The target is FliT from the Telluria group, a member of a family of flagellar export chaperones; the sequence shown may be only one domain of it. The binder is a 90-residue helical miniprotein. The structures here are predicted, and each effect was worked out by comparing interface scores from a structure prediction model, so nothing below was measured.

Target: MMNHQEVLAVYATMADLTEQMVLAAQRSDWDQLVLLEQACAAHVQTLREQDTGTPMRGPQRERKIELIRQMLNADRQIRDLTMPWMAQLSKLINATGTERRVLNAYGSV

Starting binder: QRRRRREELRERLIRRMERQMEEFMEEMEELIEEEEEDDDGDELASLFRRLIRKLMNAFRAFFRFKLLLVRLVASSDSFDEEEIELLLAQ

Backbone model:
Amino acid sequence: MMNHQEVLAVYATMADLTEQMVLAAQRSDWDQLVLLEQACAAHVQTLREQDTGTPMRGPQRERKIELIRQMLNADRQIRDLTMPWMAQLSKLINATGTERRVLNAYGSV
Amino acid sequence: QRRRRREELRERLIRRMERQMEEFMEEMEELIEEEEEDDDGDELASLFRRLIRKLMNAFRAFFRFKLLLVRLVASSDSFDEEEIELLLAQ
Repeated sequence: MMNHQEVLAVYATMADLTEQMVLAAQRSDWDQLVLLEQACAAHVQTLREQDTGTPMRGPQRERKIELIRQMLNADRQIRDLTMPWMAQLSKLINATGTERRVLNAYGSV
Repeated sequence: QRRRRREELRERLIRRMERQMEEFMEEMEELIEEEEEDDDGDELASLFRRLIRKLMNAFRAFFRFKLLLVRLVASSDSFDEEEIELLLAQ
């Protein structure tokens, strides 16, 4: 079972992983982004299994909230970085089914 | 009481969102496979489709990450319902 300092350490590790996810998205390293998400999911599972759920108060609570907000900010950055790729993928998928039309969509400038 | 019921409803919403995302990804995979069948033997198109599948896997991972954050925020008692709903709206 985890005390509050151990719980905060897990949150800090997750926040660091999400900053690494931002870097992966910036570099278009999609395989790395997948691995980092899996690492975050494992840490969330650890919290679900081992965190007693005892409320944090004072500075520890403030630190937890700060770490969660850092992760939410990273989420927003990753979304902004991936949104243009999603838009391009949607255009490609909606193009009609020949390779000429797919190639024309990308080369029409 | 009502807090517990709200948490159960939130979890059901999250699972519904996961199913919808998986359905979307399956539909996209099917469309890519249909293009592959129409475009036999083109190595450039094949390489491009492999890149697209990596991108789709990254989208799936990012969506799962967003849902992990929603669960984390909802369980913390440190955020109000407005903040949680903003996360779900993204």

In the starting model, the binder's second helix does most of the work. From F48 to V73 it lies along a largely greasy groove in the target, with L55 and A58 on the target's W30, F59 among T82, W85, M86 and L89, and L69 on M71, L72 and D75. Charged residues flank this strip: the binder's K54, R64 and K66 form salt bridges with the target's D31, E37 and D75. The first helix adds M28 and L31 against L89 and I93. At the other end, F79 in a loop and L87 in the third helix cover I65, I68, R69 and L72, and E83 pairs with R69.

## Design 1: D38R

Judged against the working design, D38R is predicted to confer essentially no change in binding to the target. D38 is on the binder's first helix and has no steady contact with the target. The arginine reverses the charge and is much longer, yet it finds no steady partner either. That probably explains the flat result. The working design stays as it was.

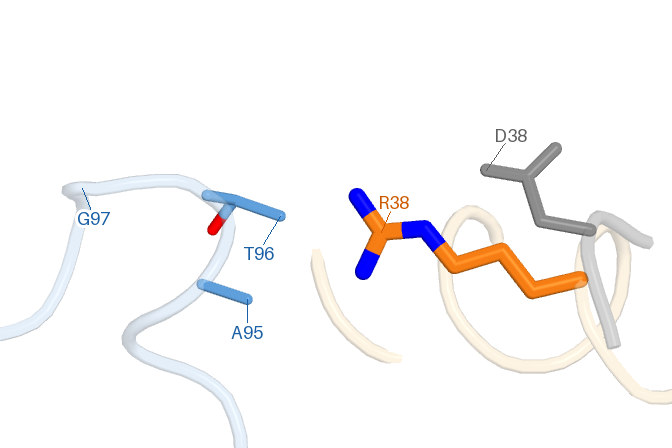
Close-up of D38R, with the old side chain in gray, the new one in orange and the target's A95, T96 and G97 in blue. Throughout, dashed lines are the polar contacts of just the one model drawn; the text goes by what most predictions agree on, which may be fewer bonds.

## Design 2: A61Y

Now, when it comes to A61Y, predicted binding to the target gets worse. A61 is a small residue in the middle of helix 2, resting on the target's V34 and E37. Tyrosine keeps both contacts and adds Q38, but its neighbors pay: F65 gives up M21 and D75 while picking up E37, and F59 loses W85. The likely reason is bulk, with a large ring crowding a place that suits a small side chain. The mutation is dropped.

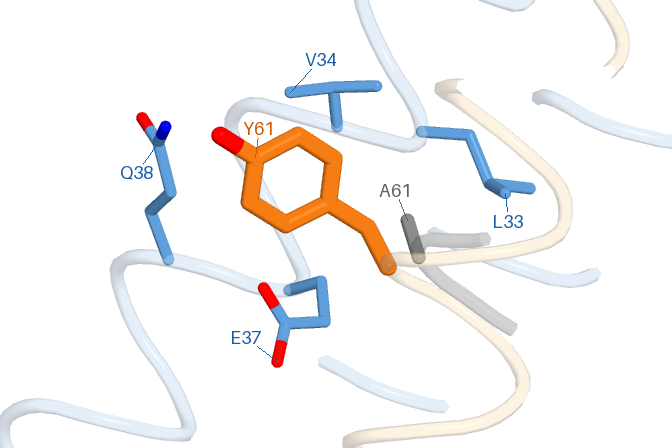
Close-up of A61Y beside the target's L33, V34, E37 and Q38.

## Design 3: A58Q

If A58Q is tested, it should come out far behind the working design. A58 sits one helical turn before A61 and packs against the target's W30. Glutamine is longer and polar, and the model can't place it with confidence, so the contact with W30 is no longer dependable. A polar side chain is probably a poor match for a site facing a large aromatic ring. Alanine stays.

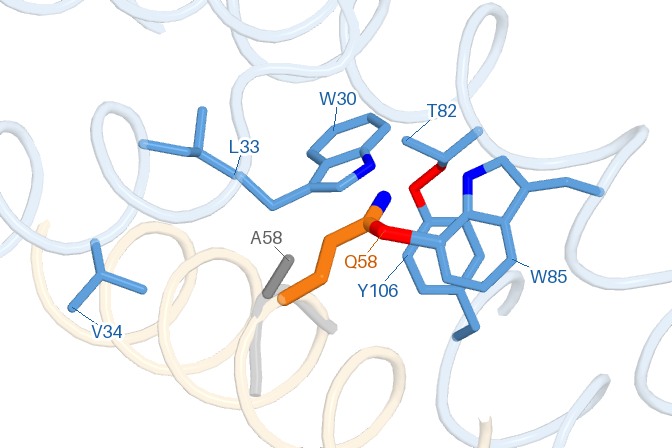
Close-up of A58Q with the target's W30, L33, V34, T82, W85 and Y106.

## Design 4: L69F

When introduced into this binder, L69F is predicted to impair binding to the target. L69, further along helix 2, touches the target's M71, L72 and D75. Phenylalanine holds on to M71 and L72 and swaps D75 for I68. Around it, F65 loses M21 and D75, and V73 loses L72. The mutation is still greasy, so the larger, rigid ring is the more likely problem. The working design keeps L69.

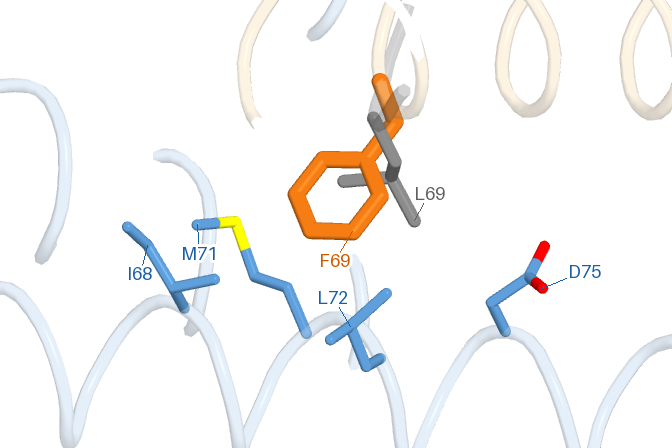
Close-up of L69F with the target's I68, M71, L72 and D75.

## Design 5: I32R

Flagging I32R — probably indistinguishable from the working design in predicted binding. I32 is on helix 1 and, like D38, makes no steady contact with the target; neither does the arginine that replaces it. Nearby, the binder's E27 gains a salt bridge with the target's R101 and packs on V102, but these additions bring no predicted advantage. The mutation isn't carried forward.

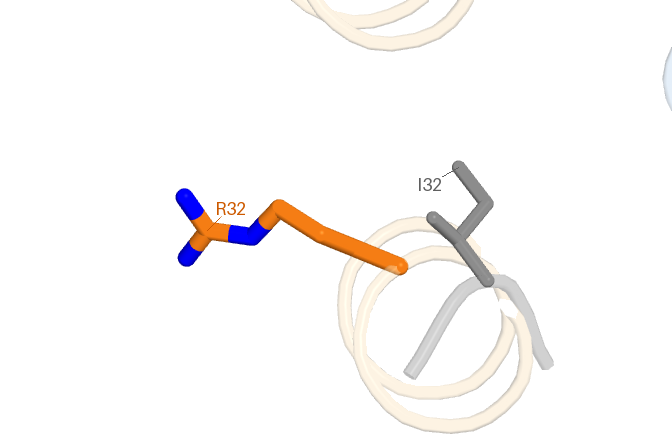
Close-up of I32R, with the old binder laid onto the new pose and no target residue close enough to be drawn.

## Design 6: E83L

Judged against the working design, E83L is predicted to confer essentially no change in binding to the target. E83, on helix 3, forms a salt bridge with the target's R69. Leucine gives that up and instead packs on I65, I68 and R69. Other contacts shift too: V73 loses L72, S78 loses I65 and F79 loses I68, while F59 and F63 reach Y106 and V109. One reading is that the new greasy contact roughly pays for the lost charge pair. The working design keeps E83.

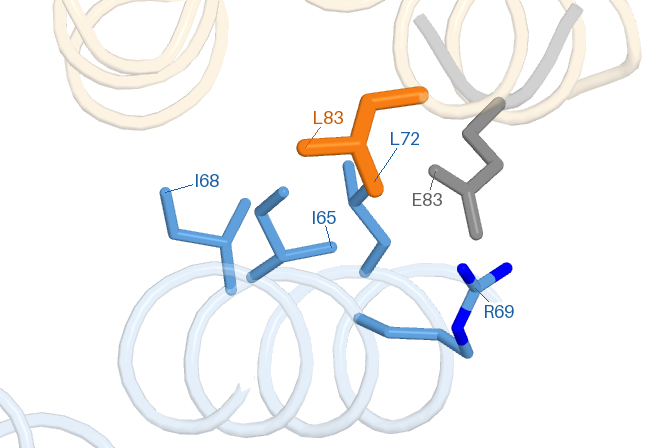
Close-up of E83L, with the old binder laid onto the new pose and the target's I65, I68, R69 and L72 drawn.

## Design 7: A58I

Now, when it comes to A58I, predicted binding to the target gets worse. This returns to the site facing the target's W30, this time with a greasy side chain. Isoleucine still packs on W30, but L55 loses its own contact with that ring and K54 no longer packs on D31. Since the mutation keeps the site greasy, size is the likelier fault. A58 remains.

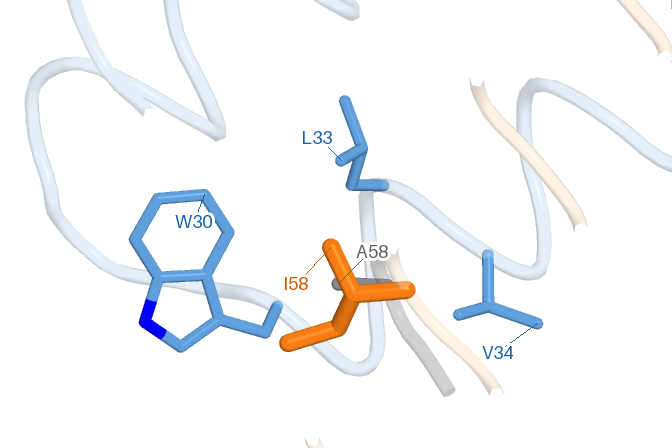
Close-up of A58I with the target's W30, L33 and V34.

## Design 8: L68N

If L68N is tested, it should come out ahead of the working design. L68 is on helix 2 and packs on the target's A41 and V44. Asparagine is smaller and polar; it keeps V44 and lets go of A41, while the binder's R64 now packs on E37 as well as pairing with it. That extra contact may help, but the contacts alone don't fully explain why giving up a greasy side chain pays here. N68 is carried forward into the working design.

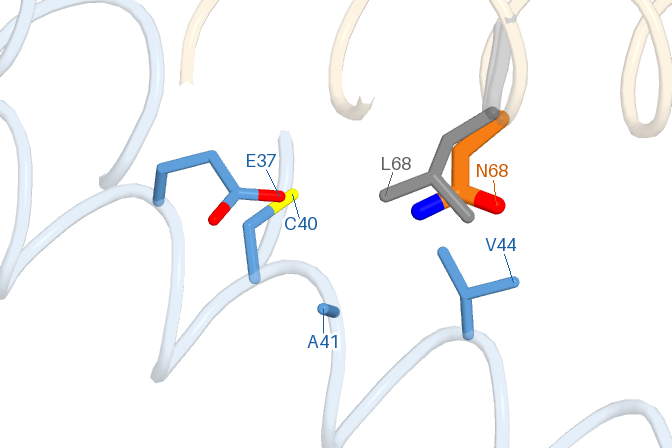
Close-up of L68N with the target's E37, C40, A41 and V44.

## Design 9: R64N

When introduced into this binder, R64N is predicted to have essentially no effect on binding to the target. R64, on helix 2, both packs on the target's E37 and forms a salt bridge with it. Asparagine carries no charge, but it still packs on E37 and makes a hydrogen bond to it. That retained polar contact probably makes up for the missing salt bridge. The working design keeps R64.

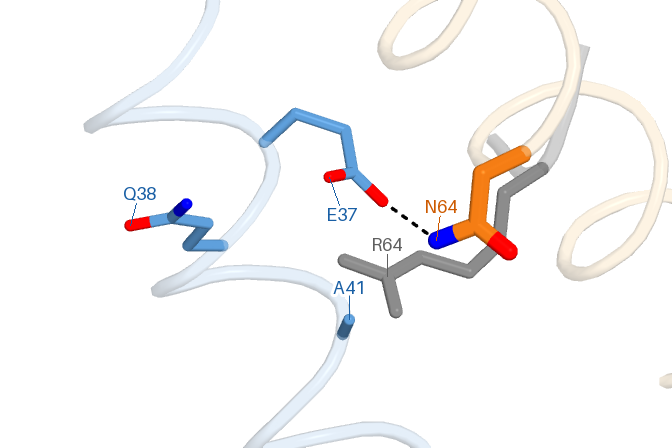
Close-up of R64N with the target's E37, Q38 and A41.

## Design 10: L69W, L72M and F79M

Flagging L69W, L72M and F79M together — probably looser than the working design. At 69, tryptophan trades the target's D75 for I68 and keeps M71 and L72. At 72, on the same helix, methionine holds Y11 and extends to M14, V44 and L47. In the loop, M79 still packs on I68, as F79 did. Elsewhere, F65 loses D75, and S78 exchanges I65 for K64. The added contacts don't rescue the design. The bulky ring at 69 is a plausible culprit, given the earlier result with phenylalanine, but the three mutations can't be separated. None is kept.

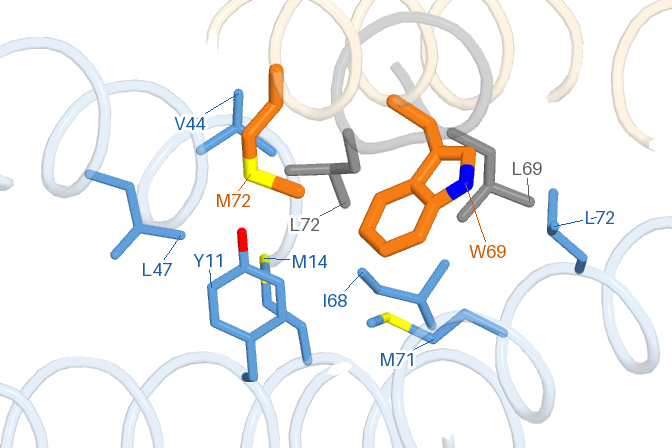
Close-up of L69W and L72M with the target's Y11, M14, V44, L47, I68, M71 and L72.

## Design 11: A61P, R64K and K66E

Judged against the working design, A61P, R64K and K66E together are predicted to confer greatly diminished binding to the target. P61 still packs on the target's V34 and E37. K64 packs on E37 but loses the salt bridge that R64 makes. K66 pairs with D75 and packs on V109; the glutamate that replaces it sits close to D75 with the same negative charge, though it does pair with R79. K54 and F65 also lose contacts, with D31 and C40. Proline inside a helix and like charges side by side are both likely liabilities, but this design can't say how much each one costs. All three are dropped.

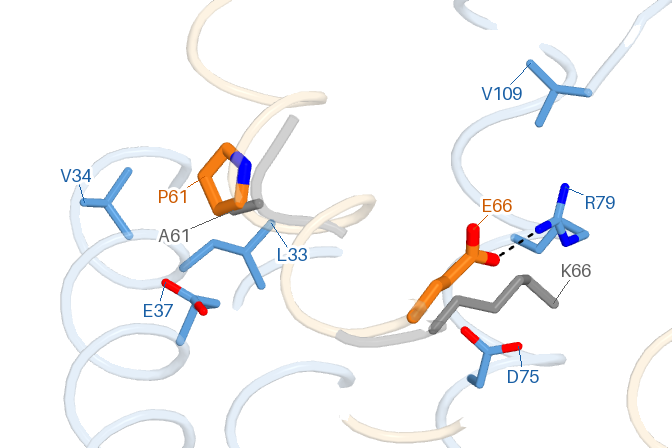
Close-up of A61P and K66E with the target's L33, V34, E37, D75, R79 and V109.

## Design 12: F24Y, F62I and R64M

Now, when it comes to F24Y, F62I and R64M together, predicted binding to the target stays about where it was. F24, on helix 1, packs on the target's M86 and V102; Y24 only grazes M86 and S90. F62, on helix 2, covers D75, I78, R79 and Y106, whereas I62 packs on L33, I78 and T82. M64 keeps only a faint contact with E37 and no salt bridge. The binder also shifts its pose, which may let new contacts offset the losses, though the individual effects stay hidden. The working design is unchanged.

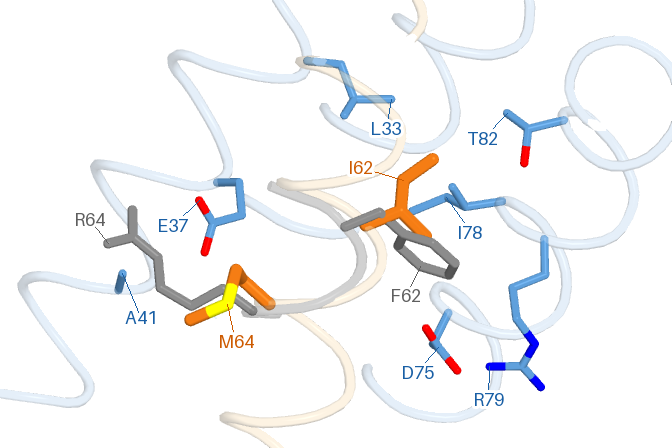
Close-up of F62I and R64M with the target's L33, E37, A41, D75, I78, R79 and T82.

## Design 13: F63I

If F63I is tested, it should come out about level with the working design. F63 is on helix 2 and has no steady contact with the target. Isoleucine packs on Y106 and V109, and nearby F24 gains Y106 and M56 gains L89. Against that, M28 on helix 1 loses both L89 and I93. The gains and losses plausibly cancel. F63 stays.

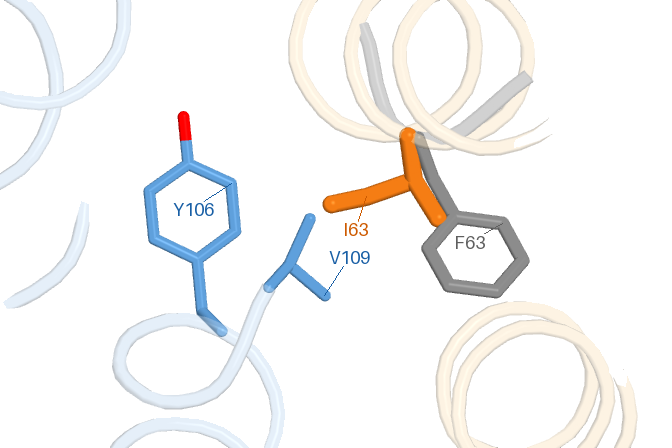
Close-up of F63I with the target's Y106 and V109.

## Design 14: F24E, L69Y and S78K

When introduced into this binder, F24E, L69Y and S78K together are predicted to impair binding to the target severely. In the working design, F24 packs on the target's M86 and V102, L69 on M71, L72 and D75, and S78 on I65 with a hydrogen bond to R61. None of the three replacements can be placed with confidence. A negative charge where F24 met greasy residues, and a positive one near R61, are both chemically unfavorable, but the damage can't be divided among the mutations. None is carried forward.

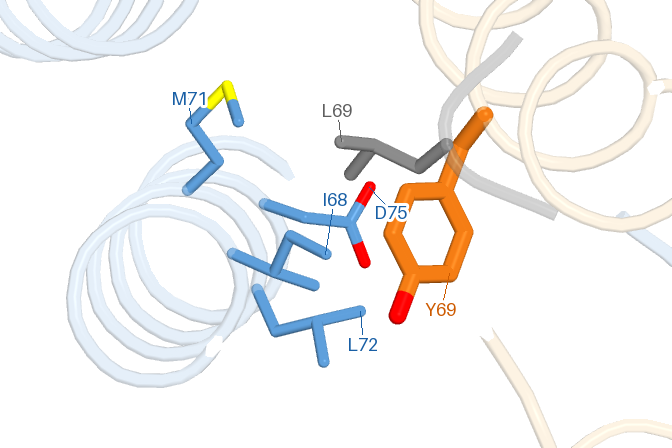
Close-up of L69Y, with the variant laid onto the earlier design's pose and the target's I68, M71, L72 and D75 drawn.

## Design 15: E35L, R71W and S78V

Flagging E35L, R71W and S78V together — probably tighter than the working design. E35, on helix 1, has no steady contact with the target, and neither does L35. R71, on helix 2, also starts without one, but W71 packs on V44, L47 and R48. In the loop, V78 packs on R61 and I65, and its backbone forms a hydrogen bond to R61; the backbone of S76 gains one to K64. The new aromatic and greasy contacts are a reasonable source of the gain, though no single mutation can claim it. All three join N68 in the working design.

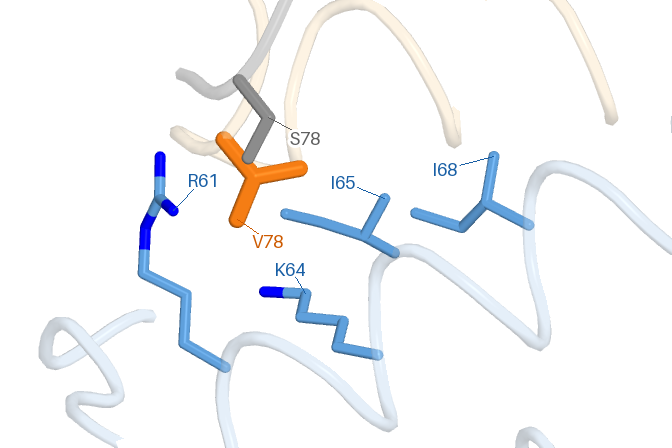
Close-up of S78V with the target's R61, K64, I65 and I68.

## Design 16: Q20T

Judged against the working design, Q20T is predicted to confer essentially no change in binding to the target. Q20, on helix 1, packs on the target's A105. Threonine is shorter and makes no steady contact. The lost touch was probably worth little. Q20 stays.

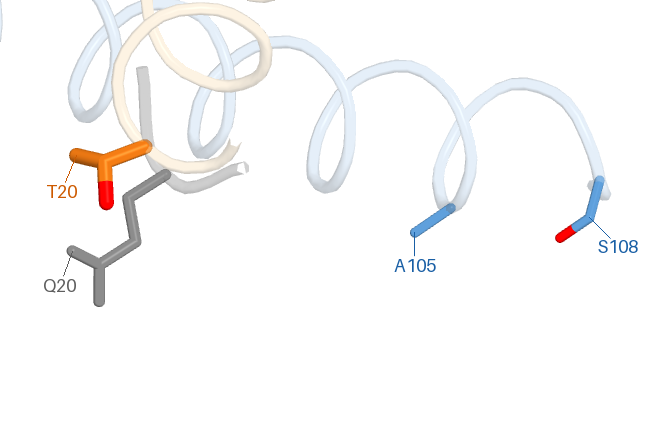
Close-up of Q20T with the target's A105 and S108.

## Design 17: M28I

Now, when it comes to M28I, predicted binding to the target gets better. M28, on helix 1, packs on L89 and I93. Isoleucine is shorter and only lightly touches the same two residues, so its own contacts don't account for the gain. Nearby, the binder's E30 picks up a salt bridge with the target's R100, which may contribute. I28 is carried forward.

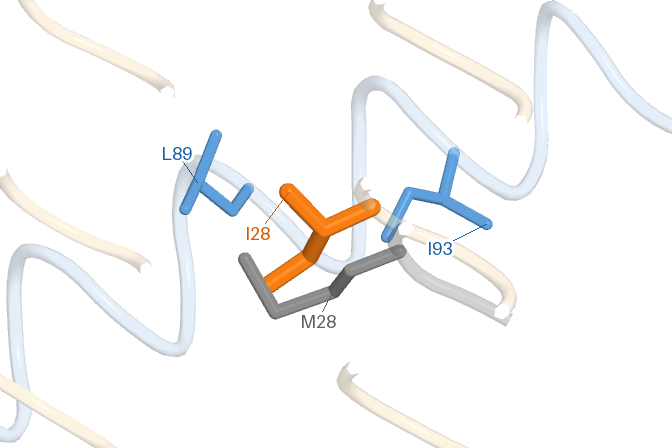
Close-up of M28I with the target's L89 and I93.

## The final design

This last working design is the best of the run, and is predicted to bind far better than the starting one. It carries M28I, E35L, L68N, R71W and S78V.

Final binder: QRRRRREELRERLIRRMERQMEEFMEEIEELIEELEEDDDGDELASLFRRLIRKLMNAFRAFFRFKLNLVWLVASSDVFDEEEIELLLAQ

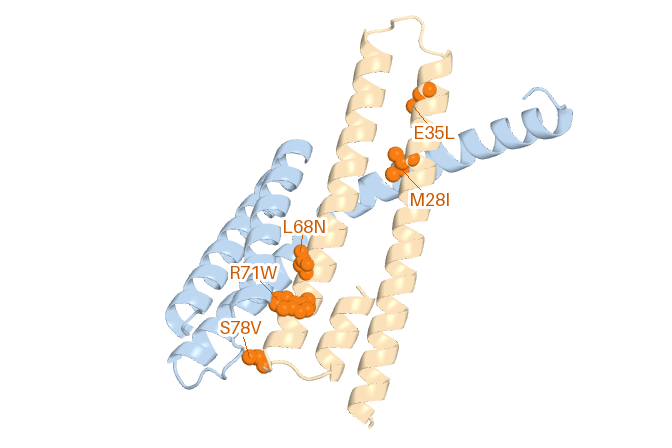
The whole final complex, with the target in pale blue, the binder in pale orange and the side chains that differ from the start as orange spheres.

## What this target wants from a binder

The predictions favor a helix that fills the target's greasy groove without crowding it. Position 58, against the target's W30, needs to stay small: both glutamine and isoleucine cost binding. Position 61, on V34 and E37, also favors alanine; tyrosine is worse, and proline appears only in a poor combination. At 69, leucine suits M71, L72 and D75. Phenylalanine alone is worse, and the designs carrying tryptophan or tyrosine there also fall behind, though in company with other mutations.

Greasy is not always better. At 68, beside V44, asparagine is favored over leucine. At 28, near L89 and I93, isoleucine is favored over the longer methionine. Tryptophan at 71 and valine at 78 arrive in a successful combination that gives them new contacts with the target, so they are promising but unproven singly.

Charge should complement the target. K54 and K66 face the acidic D31 and D75, and the one design that reverses charge at 66 fares very badly, though two other mutations share the blame. Position 64, facing E37, is more forgiving: asparagine matches arginine. At 83, leucine does as well as glutamate.

Positions without steady contacts, such as 32 and 38, offer little leverage for these substitutions. What to avoid is bulk at 58 and 61, larger rings at 69 and, more tentatively, acidic residues at 24 or 66. Counting contacts is not enough either: several designs gain contacts without any predicted benefit.